Mutations in a minibinder against a protein tyrosine phosphatase

The target was a protein tyrosine phosphatase with this sequence: MTKVLFVCLGNICRSPMAEGLLKKMVAEDGQSDRFLIDSAATSTYEVGRSPHKGTKKILENENVDTSQMIARQITEEDFQRFDWIIGMDQSNVEDLQRMAPTDAQHKIHLFLSRVPGKETQNVPDPYYTDNFDETYQLLTEGLKYWMQEWKKDK

The starting binder had this sequence: MPEFETAEEYLAYIEENGLDPAELEAEYRASDARRAGMSVEELAAFFETPSGREAEFLYLLVRAIEHERLRRRAAQ

A model of the two together, with the target as the first chain:
């Protein structure tokens, strides 16, 4: 089983979008039983809220149900439970590195790190730009490469 | 505390008031850490207090700082 946690600052824009898109991809491949997929925030400020309306719109167009998605902060248990803890930008990765115990540091990755030519690039935060389509396109691209990695690991 | 709609407005506030982005980010992390372990209900109640509104303003400043970093990196 592959256990993946997507992380961004507030858990309302980027990380729930990645969670929803990956859940759709594995379900379409008949692989839902082989994945545990969730998302979380580094911060407390949005805890308890549903995804941003822009993220909801993207996921609804993809026929992904968002009604059970609730923003939450990453926990100590998350660092033990998940195999892959994926930050959307370098600030997320740095925060995760500060929070994680030593034996979980190797689990922390930058989302675009598997995309050739974009390995150090951040997934843009649409919170201020309102450009959810750009975020969606980069997430869709990156998830293709992540799935290649996880199929290799079985 | 002012309520703005854009990152540019928050960044202008930082500059006009001589605030240091690194100090704001450090204060943000310390403030957020103090709320570790609080329930959803406790967090909701906190953010309605004057101290909670100050913490939220700090969060919005930090979000604007991160937005500007990403914008500058994309322009390189």
């Amino acid at each position: 089983m592959t256990k993946v946690l997507f992380v961004c600052l507030g858990n309302i824009c980027r990380s729930p979008m990645a969670e929803g898109l990956l859940k759709k991809m594995v379900a379409e491949d008949g692989q839902s039983d082989r994945f545990l997929i969730d998302s979380a925030a580094t911060s407390t400020y949005e805890v308890g809220r549903s995804p941003h309306k822009g993220t909801k719109k993207i996921l609804e167009n993809e026929n992904v149900d968002t009604s059970q998605m609730i923003a939450r902060q990453i926990t100590e248990e998350d660092f033990q439970r998940f195999d892959w803890i994926i930050g959307m930008d370098q600030s997320n990765v740095e925060d995760l590195q500060r929070m994680a115990p030593t034996d979980a540091q190797h689990k922390i990755h930058l989302f675009l790190s598997r995309v050739p030519g974009k390995e150090t690039q951040n997934v843009p935060d649409p919170y201020y730009t309102d450009n959810f389509d750009e975020t969606y396109q980069l997430l869709t691209e990156g998830l293709k490469y992540w799935m290649q990695e996880w199929k290799k690991d079985k | 505390m002012p309520e703005f709609e854009t990152a540019e407005e928050y960044l202008a506030y930082i500059e006009e008031n001589g605030l240091d982005p690194a100090e704001l980010e450090a204060e943000y992390r310390a403030s957020d850490a103090r709320r570790a372990g609080m329930s959803v209900e406790e967090l909701a109640a906190f953010f309605e207090t004057p101290s909670g509104r100050e913490a939220e303003f700090l969060y919005l400043l930090v979000r604007a700082i991160e937005h500007e970093r990403l914008r500058r990196r994309a322009a390189q």

All structures and effects on binding described here came from computational prediction, not laboratory measurement.

The first variant was A7L+R29M. Binder A7 rested against target Y128, and binder R29 sat near the like-charged target R98. Predicted affinity fell, and the starting design remained the reference. The variant could not be placed reliably on the target. Leucine may have crowded Y128, but the mutations were not tested separately.

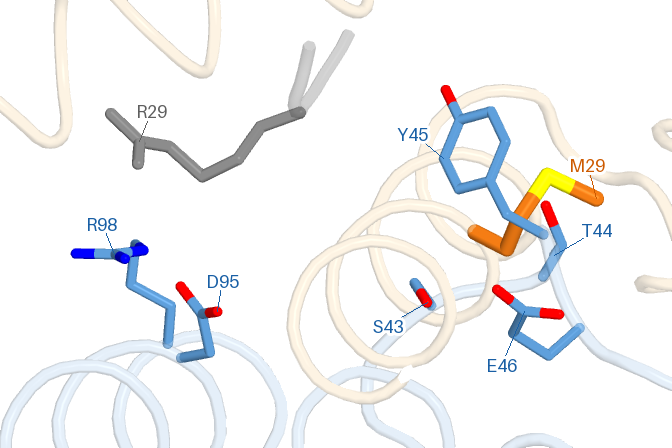
R29M is overlaid on the earlier pose near target D95 and R98, with the old side chain gray, the new one orange and target residues blue. Throughout, dashed lines are the polar contacts of just the one model drawn; the discussion ignores those that don't recur across predictions.

A55V enlarged a binder alanine in helix 4 that grazed target Y45. Predicted affinity rose sharply, and this became the reference. Valine made no consistent target contact, but its neighbors shifted: binder E56 gained contact and a hydrogen bond with Y45, while binder Y28 moved from Y45 to target S43. The benefit was probably indirect, through how the helices sat around Y45.

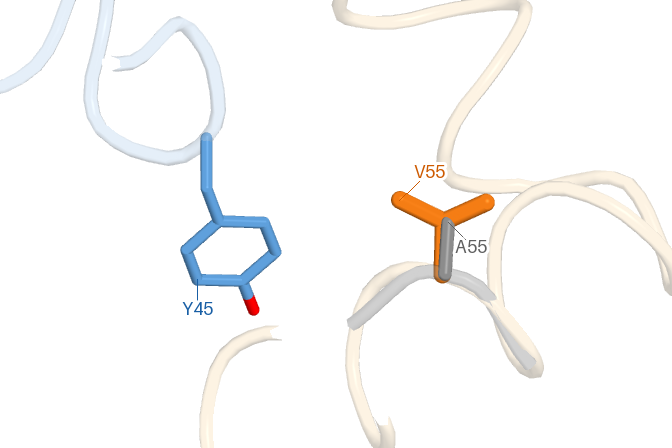
A55V is shown beside target Y45.

Y59W+R63I changed the middle of helix 4. Binder Y59 touched target L9, Y45 and E46, hydrogen-bonding to E46. Binder R63 lay against target L9, Y127 and Y128 and formed a salt bridge with D125, despite the nearby positive R14. The pair was predicted to weaken binding greatly. No reliable placement emerged, plausibly because tryptophan is bulkier and isoleucine cannot form a salt bridge.

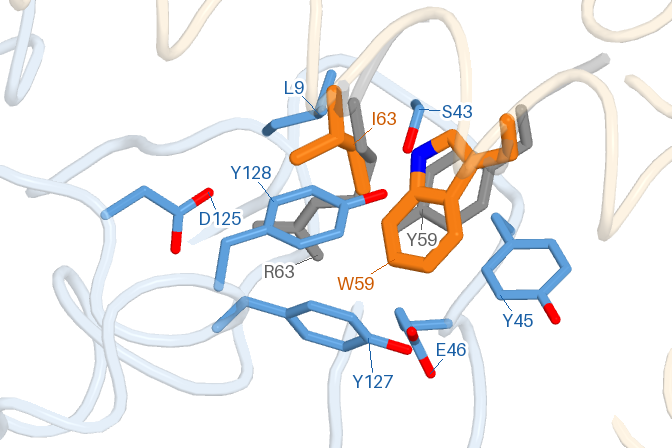
Y59W and R63I are shown with target L9, Y45, E46, D125, Y127 and Y128.

In F47I+R73V, binder F47 had rested on target Y45, while binder R73 had only brushed target Q90, T120 and N122. Predicted affinity decreased. Isoleucine still touched Y45, and valine grazed N122. Shorter, branched side chains may have covered these surfaces less well.

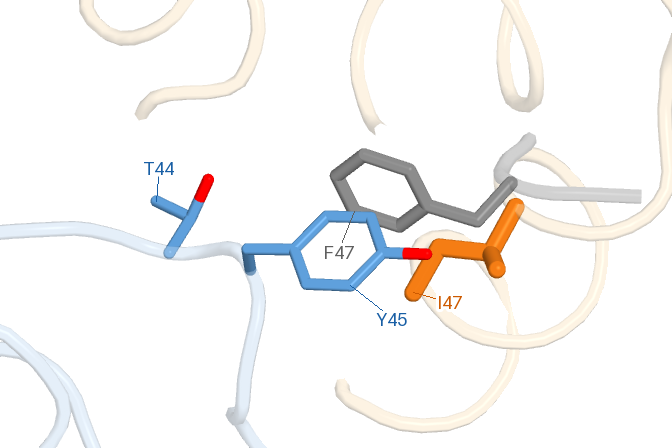
F47I is shown with target T44 and Y45.

R35K replaced a helix 2 arginine that hydrogen-bonded to target T44. This was computed to be strongly unfavorable, and the binder's position became uncertain. Lysine kept the charge, so arginine's reach or its broad hydrogen-bonding tip may have mattered.

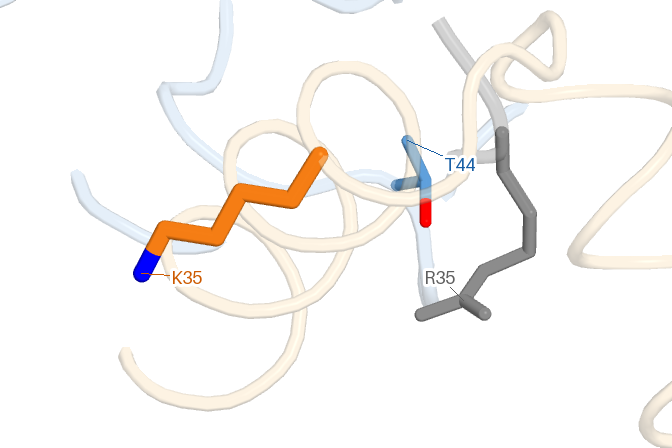
R35K is overlaid on the earlier pose beside target T44.

Binder L70, late in helix 4, touched target N122 before the mutation L70F. Predicted affinity fell. Phenylalanine kept that contact and also reached target P124, so touching more of the target was no guarantee of improvement. The contacts did not explain the loss.

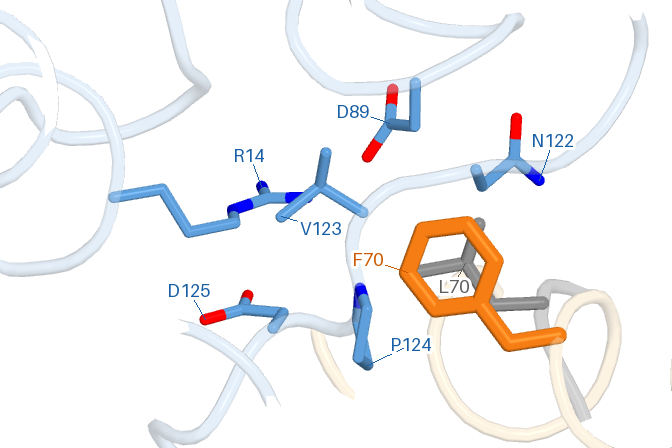
L70F is shown with target D89, N122 and P124.

F47R put a charged side chain where the binder's helix 3 met target Y45. Predicted affinity increased, and the mutation joined the reference. Arginine still lay against Y45 and added hydrogen bonds to the backbone of target Y45 and V47. Its long stem and polar tip could do both jobs, unlike phenylalanine or isoleucine. That apparently outweighed the nearby positive target R49 and the loss of hydrogen bonds from binder D32 to target Q73 and binder R35 to target T44.

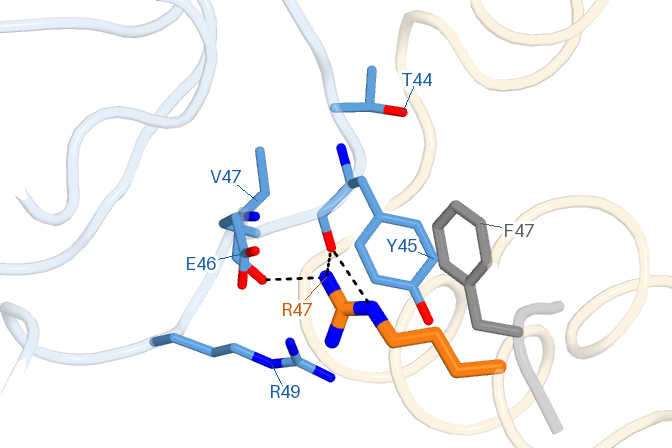
F47R is shown with target Y45, V47 and R49.

Next came A64R+R69E. Binder A64 sat against target Y128, and binder R69 skimmed target S91. Predicted affinity dropped steeply. Arginine still touched Y128, but binder A7 and Y10 lost that ring, and glutamate made no lasting target contact. A large residue at 64 may have displaced helix 1 from Y128, though the charge reversal could also have contributed.

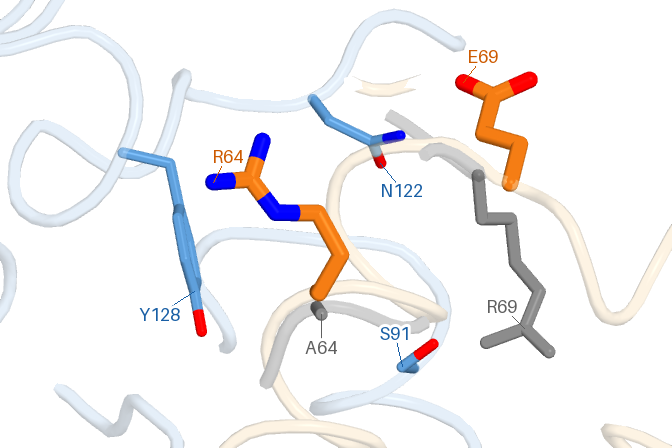
A64R and R69E are shown with target S91, N122 and Y128.

Y59D+L70T shortened binder Y59, which bridged target L9, Y45 and E46, and binder L70, which now touched target D89 and N122. The variant was predicted to weaken binding severely and had no dependable pose. Aspartate removed the ring and would bring negative charge near E46, a plausible but unisolated cause.

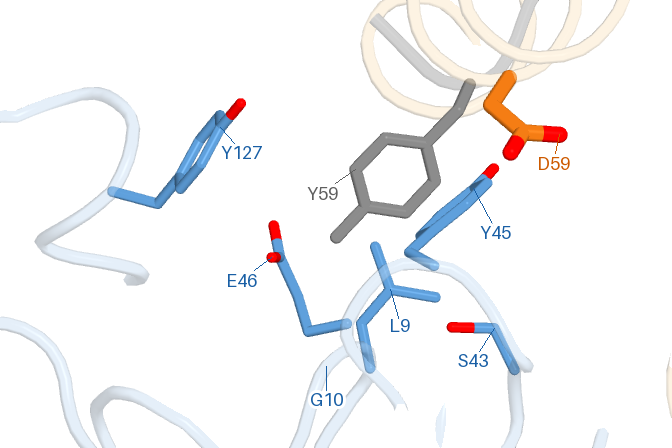
Y59D is shown with target L9, Y45 and E46.

Y59F+R63N altered the binder tyrosine bonded to target E46 and the arginine paired with target D125. Predicted affinity fell a long way. Phenylalanine kept L9 and Y45 but lost E46, while asparagine touched only target Y128. Binder L60 also lost its hold on target Y127 and Y128. A ring and a short polar group seemed insufficient to anchor helix 4.

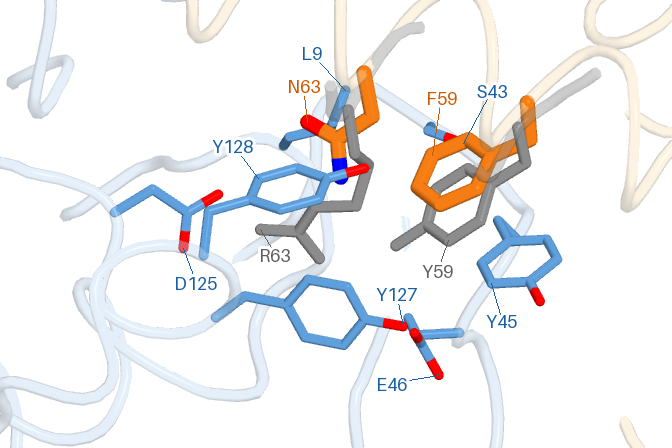
Y59F and R63N are shown with target L9, Y45, E46, D125 and Y128.

In D32H+L70Y, binder D32 had nestled against target S43 and T44, hydrogen-bonding to T44, including its backbone. Binder L70 had touched target D89 and N122. The combination was computed to be highly unfavorable, with no trustworthy placement. Histidine probably could not reproduce the compact carboxylate's bonds, and a ring at 70 had already fared poorly.

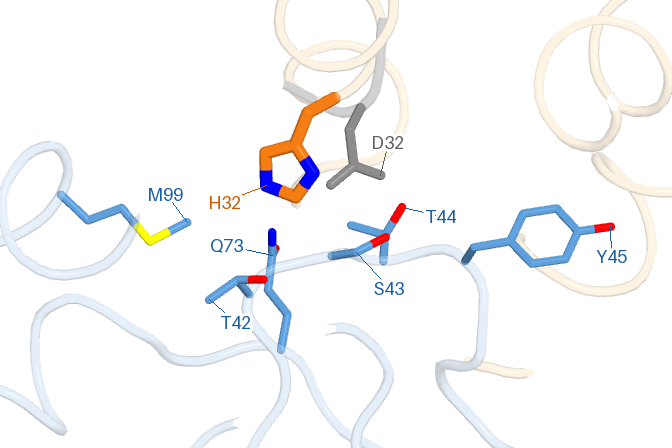
D32H is overlaid on the earlier pose near target S43, T44 and Y45.

R35Q+A64M changed binder R35, by now only grazing target T44, and binder A64, against target Y128. Predicted affinity decreased greatly. Glutamine still grazed T44, and methionine touched Y128 with an added backbone hydrogen bond. Farther along, binder E66 lost its bond to target S91 and approached the like-charged D95. Extra bulk at 64 may have shifted helix 4, but R35Q could not be excluded.

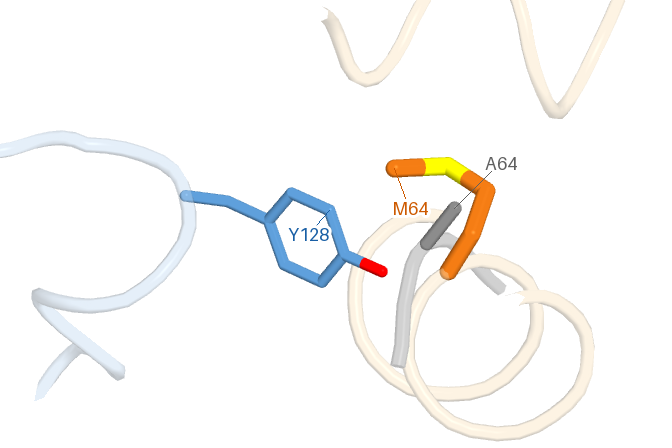
A64M is shown beside target Y128.

R29Q removed the binder's positive charge beside target R98, which R29 also leaned against. The mutation was predicted to weaken binding. Glutamine only skimmed target D95 and R98. Arginine's contact, or its attraction to D95, may have been worth more than the repulsion cost.

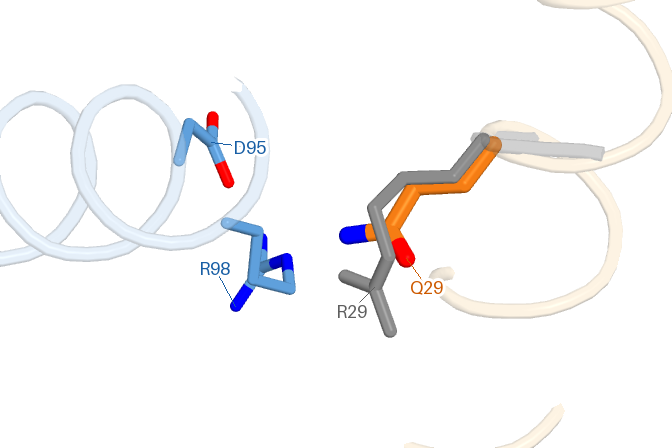
R29Q is shown with target D95 and R98.

Y28F+Y59H replaced binder tyrosines that hydrogen-bonded to target S43 and E46, respectively. Predicted affinity fell sharply. Phenylalanine still touched S43 and histidine still touched target L9 and Y45, but both hydrogen bonds disappeared. This suggested that at least one of the hydroxyls mattered.

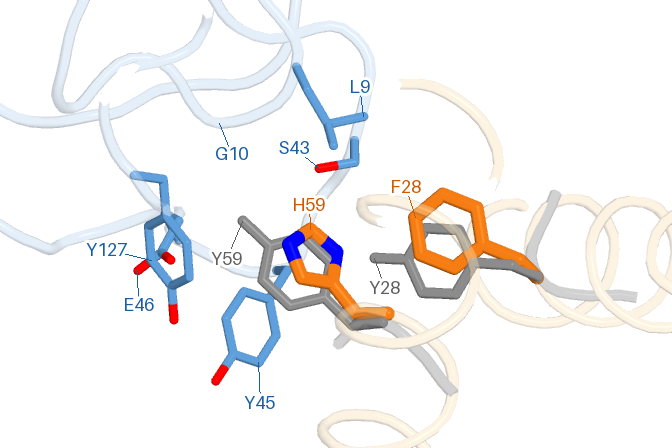
Y28F and Y59H are shown with target L9, S43, Y45 and E46.

Then came E66K+H67Y in helix 4. Binder E66 hydrogen-bonded to target S91 near the acidic D89, and binder H67 touched target Y128. Predicted affinity rose, and both mutations entered the reference. Lysine kept the S91 bond and formed a salt bridge with target D95, tyrosine settled against target T129, and binder R73 paired with target E94. Matching positive charge to this acidic patch was a likely reason, although the tyrosine's share was unknown.

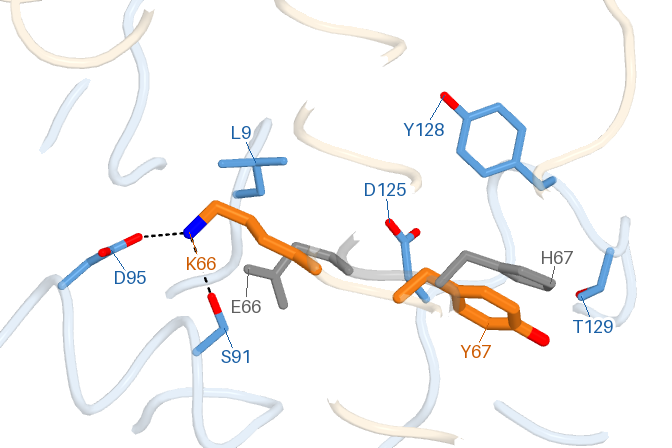
E66K and H67Y are shown with target S91, D95, Y128 and T129.

V40M+E56K changed binder V40, which touched target G48 from helix 3, and binder E56, which lay against target Y45. The pair was computed to be favorable and became the reference. Both new residues kept the same partners, so the contacts left the gain unexplained. Methionine may have fitted the loop more closely, or lysine may have suited the nearby target E46.

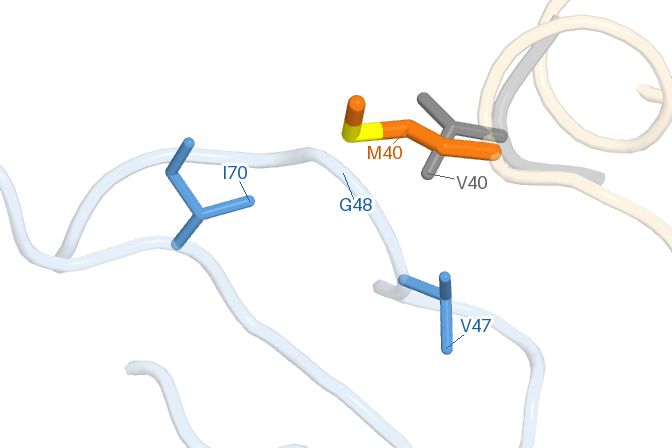
V40M is shown with target V47, G48 and I70.

In Y10F+D32F, binder Y10 had touched target Y128, and binder D32 had hydrogen-bonded to target T44. Predicted affinity decreased steeply. F10 no longer held Y128, while F32 touched target S43 and T44 without hydrogen bonds. Binder Y28 also lost its bond to S43. As with histidine at 32, a ring seemed a poor match for this polar loop, though Y10F may have shared the blame.

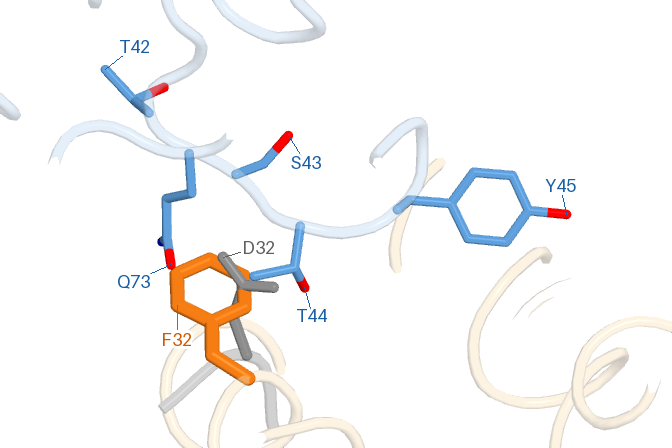
D32F is shown with target S43, T44 and Y45.

K56W+K66E replaced binder K56, against target Y45, and binder K66, bonded to target S91 and D95. It was predicted to weaken binding substantially. Tryptophan spread across target Y45, E46 and R49, but binder R47 lost its side-on contact with Y45. Glutamate lost both bonds and faced D95 with a like charge. Crowding and repulsion could each have contributed.

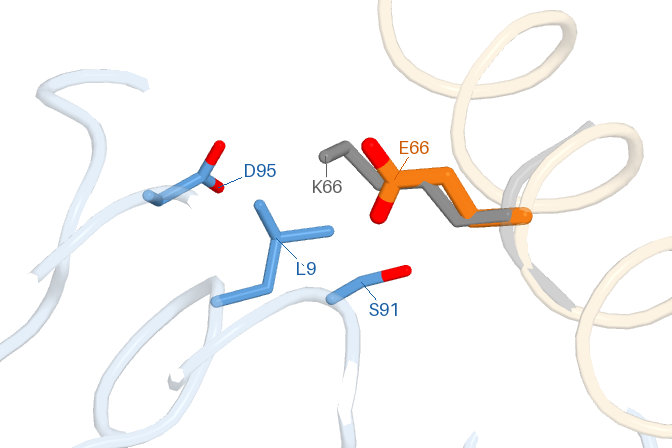
K66E is shown with target L9, S91 and D95.

R69K swapped a binder arginine that just reached target S91. Predicted affinity was essentially unchanged, and the reference stayed. Lysine made no persistent target contact, consistent with a peripheral position that tolerated either basic residue.

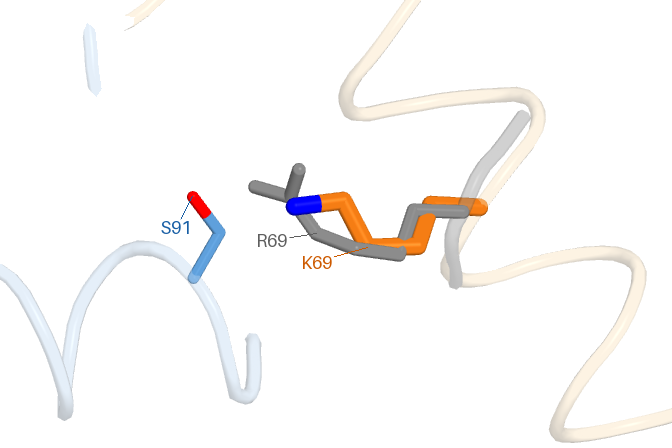
R69K is shown near target S91.

The best design combined V40M+F47R+A55V+E56K+E66K+H67Y. Its predicted affinity was far above the starting design's, and its interface was modelled with confidence. Its sequence was: MPEFETAEEYLAYIEENGLDPAELEAEYRASDARRAGMSMEELAAFRETPSGREVKFLYLLVRAIKYERLRRRAAQ

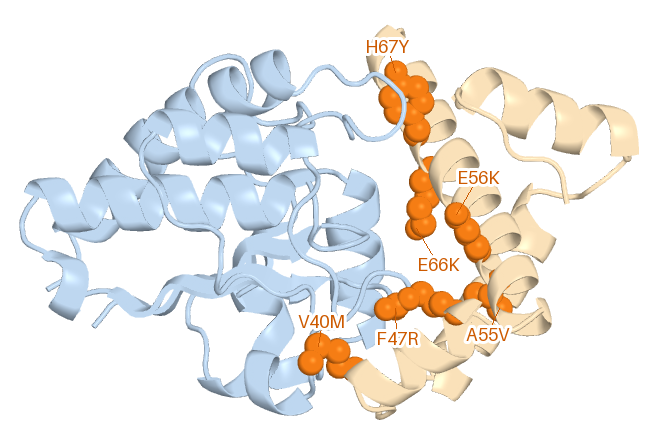
The final complex is shown with the target pale blue, the binder pale orange and the mutated side chains as orange spheres.

The predictions favored a binder anchored by helix 4, with tyrosine at 59 covering target L9 and Y45 and bonding to E46, and arginine at 63 reaching target D125. Binder L60 and small residues at 7 and 64 accommodated target Y127 and Y128, with binder Y10 alongside. Along the target's S43 to G48 loop, the predictions favored binder Y28 and D32 for hydrogen bonds, arginine at 47 for the exposed backbone, and valine at 55, with methionine at 40 and lysine at 56 as a pair. The acidic patch around target E94 and D95 suited binder K66 and R73, accompanied by Y67 against target T129.

The predictions argued against replacing binder R29 or R35, placing a ring at 70, or adding contacts for their own sake. Variants that lost Y59 or R63, put a ring at 32, enlarged 64 or returned negative charge to 66 also fared poorly, though these changes came in pairs and their individual costs remained uncertain.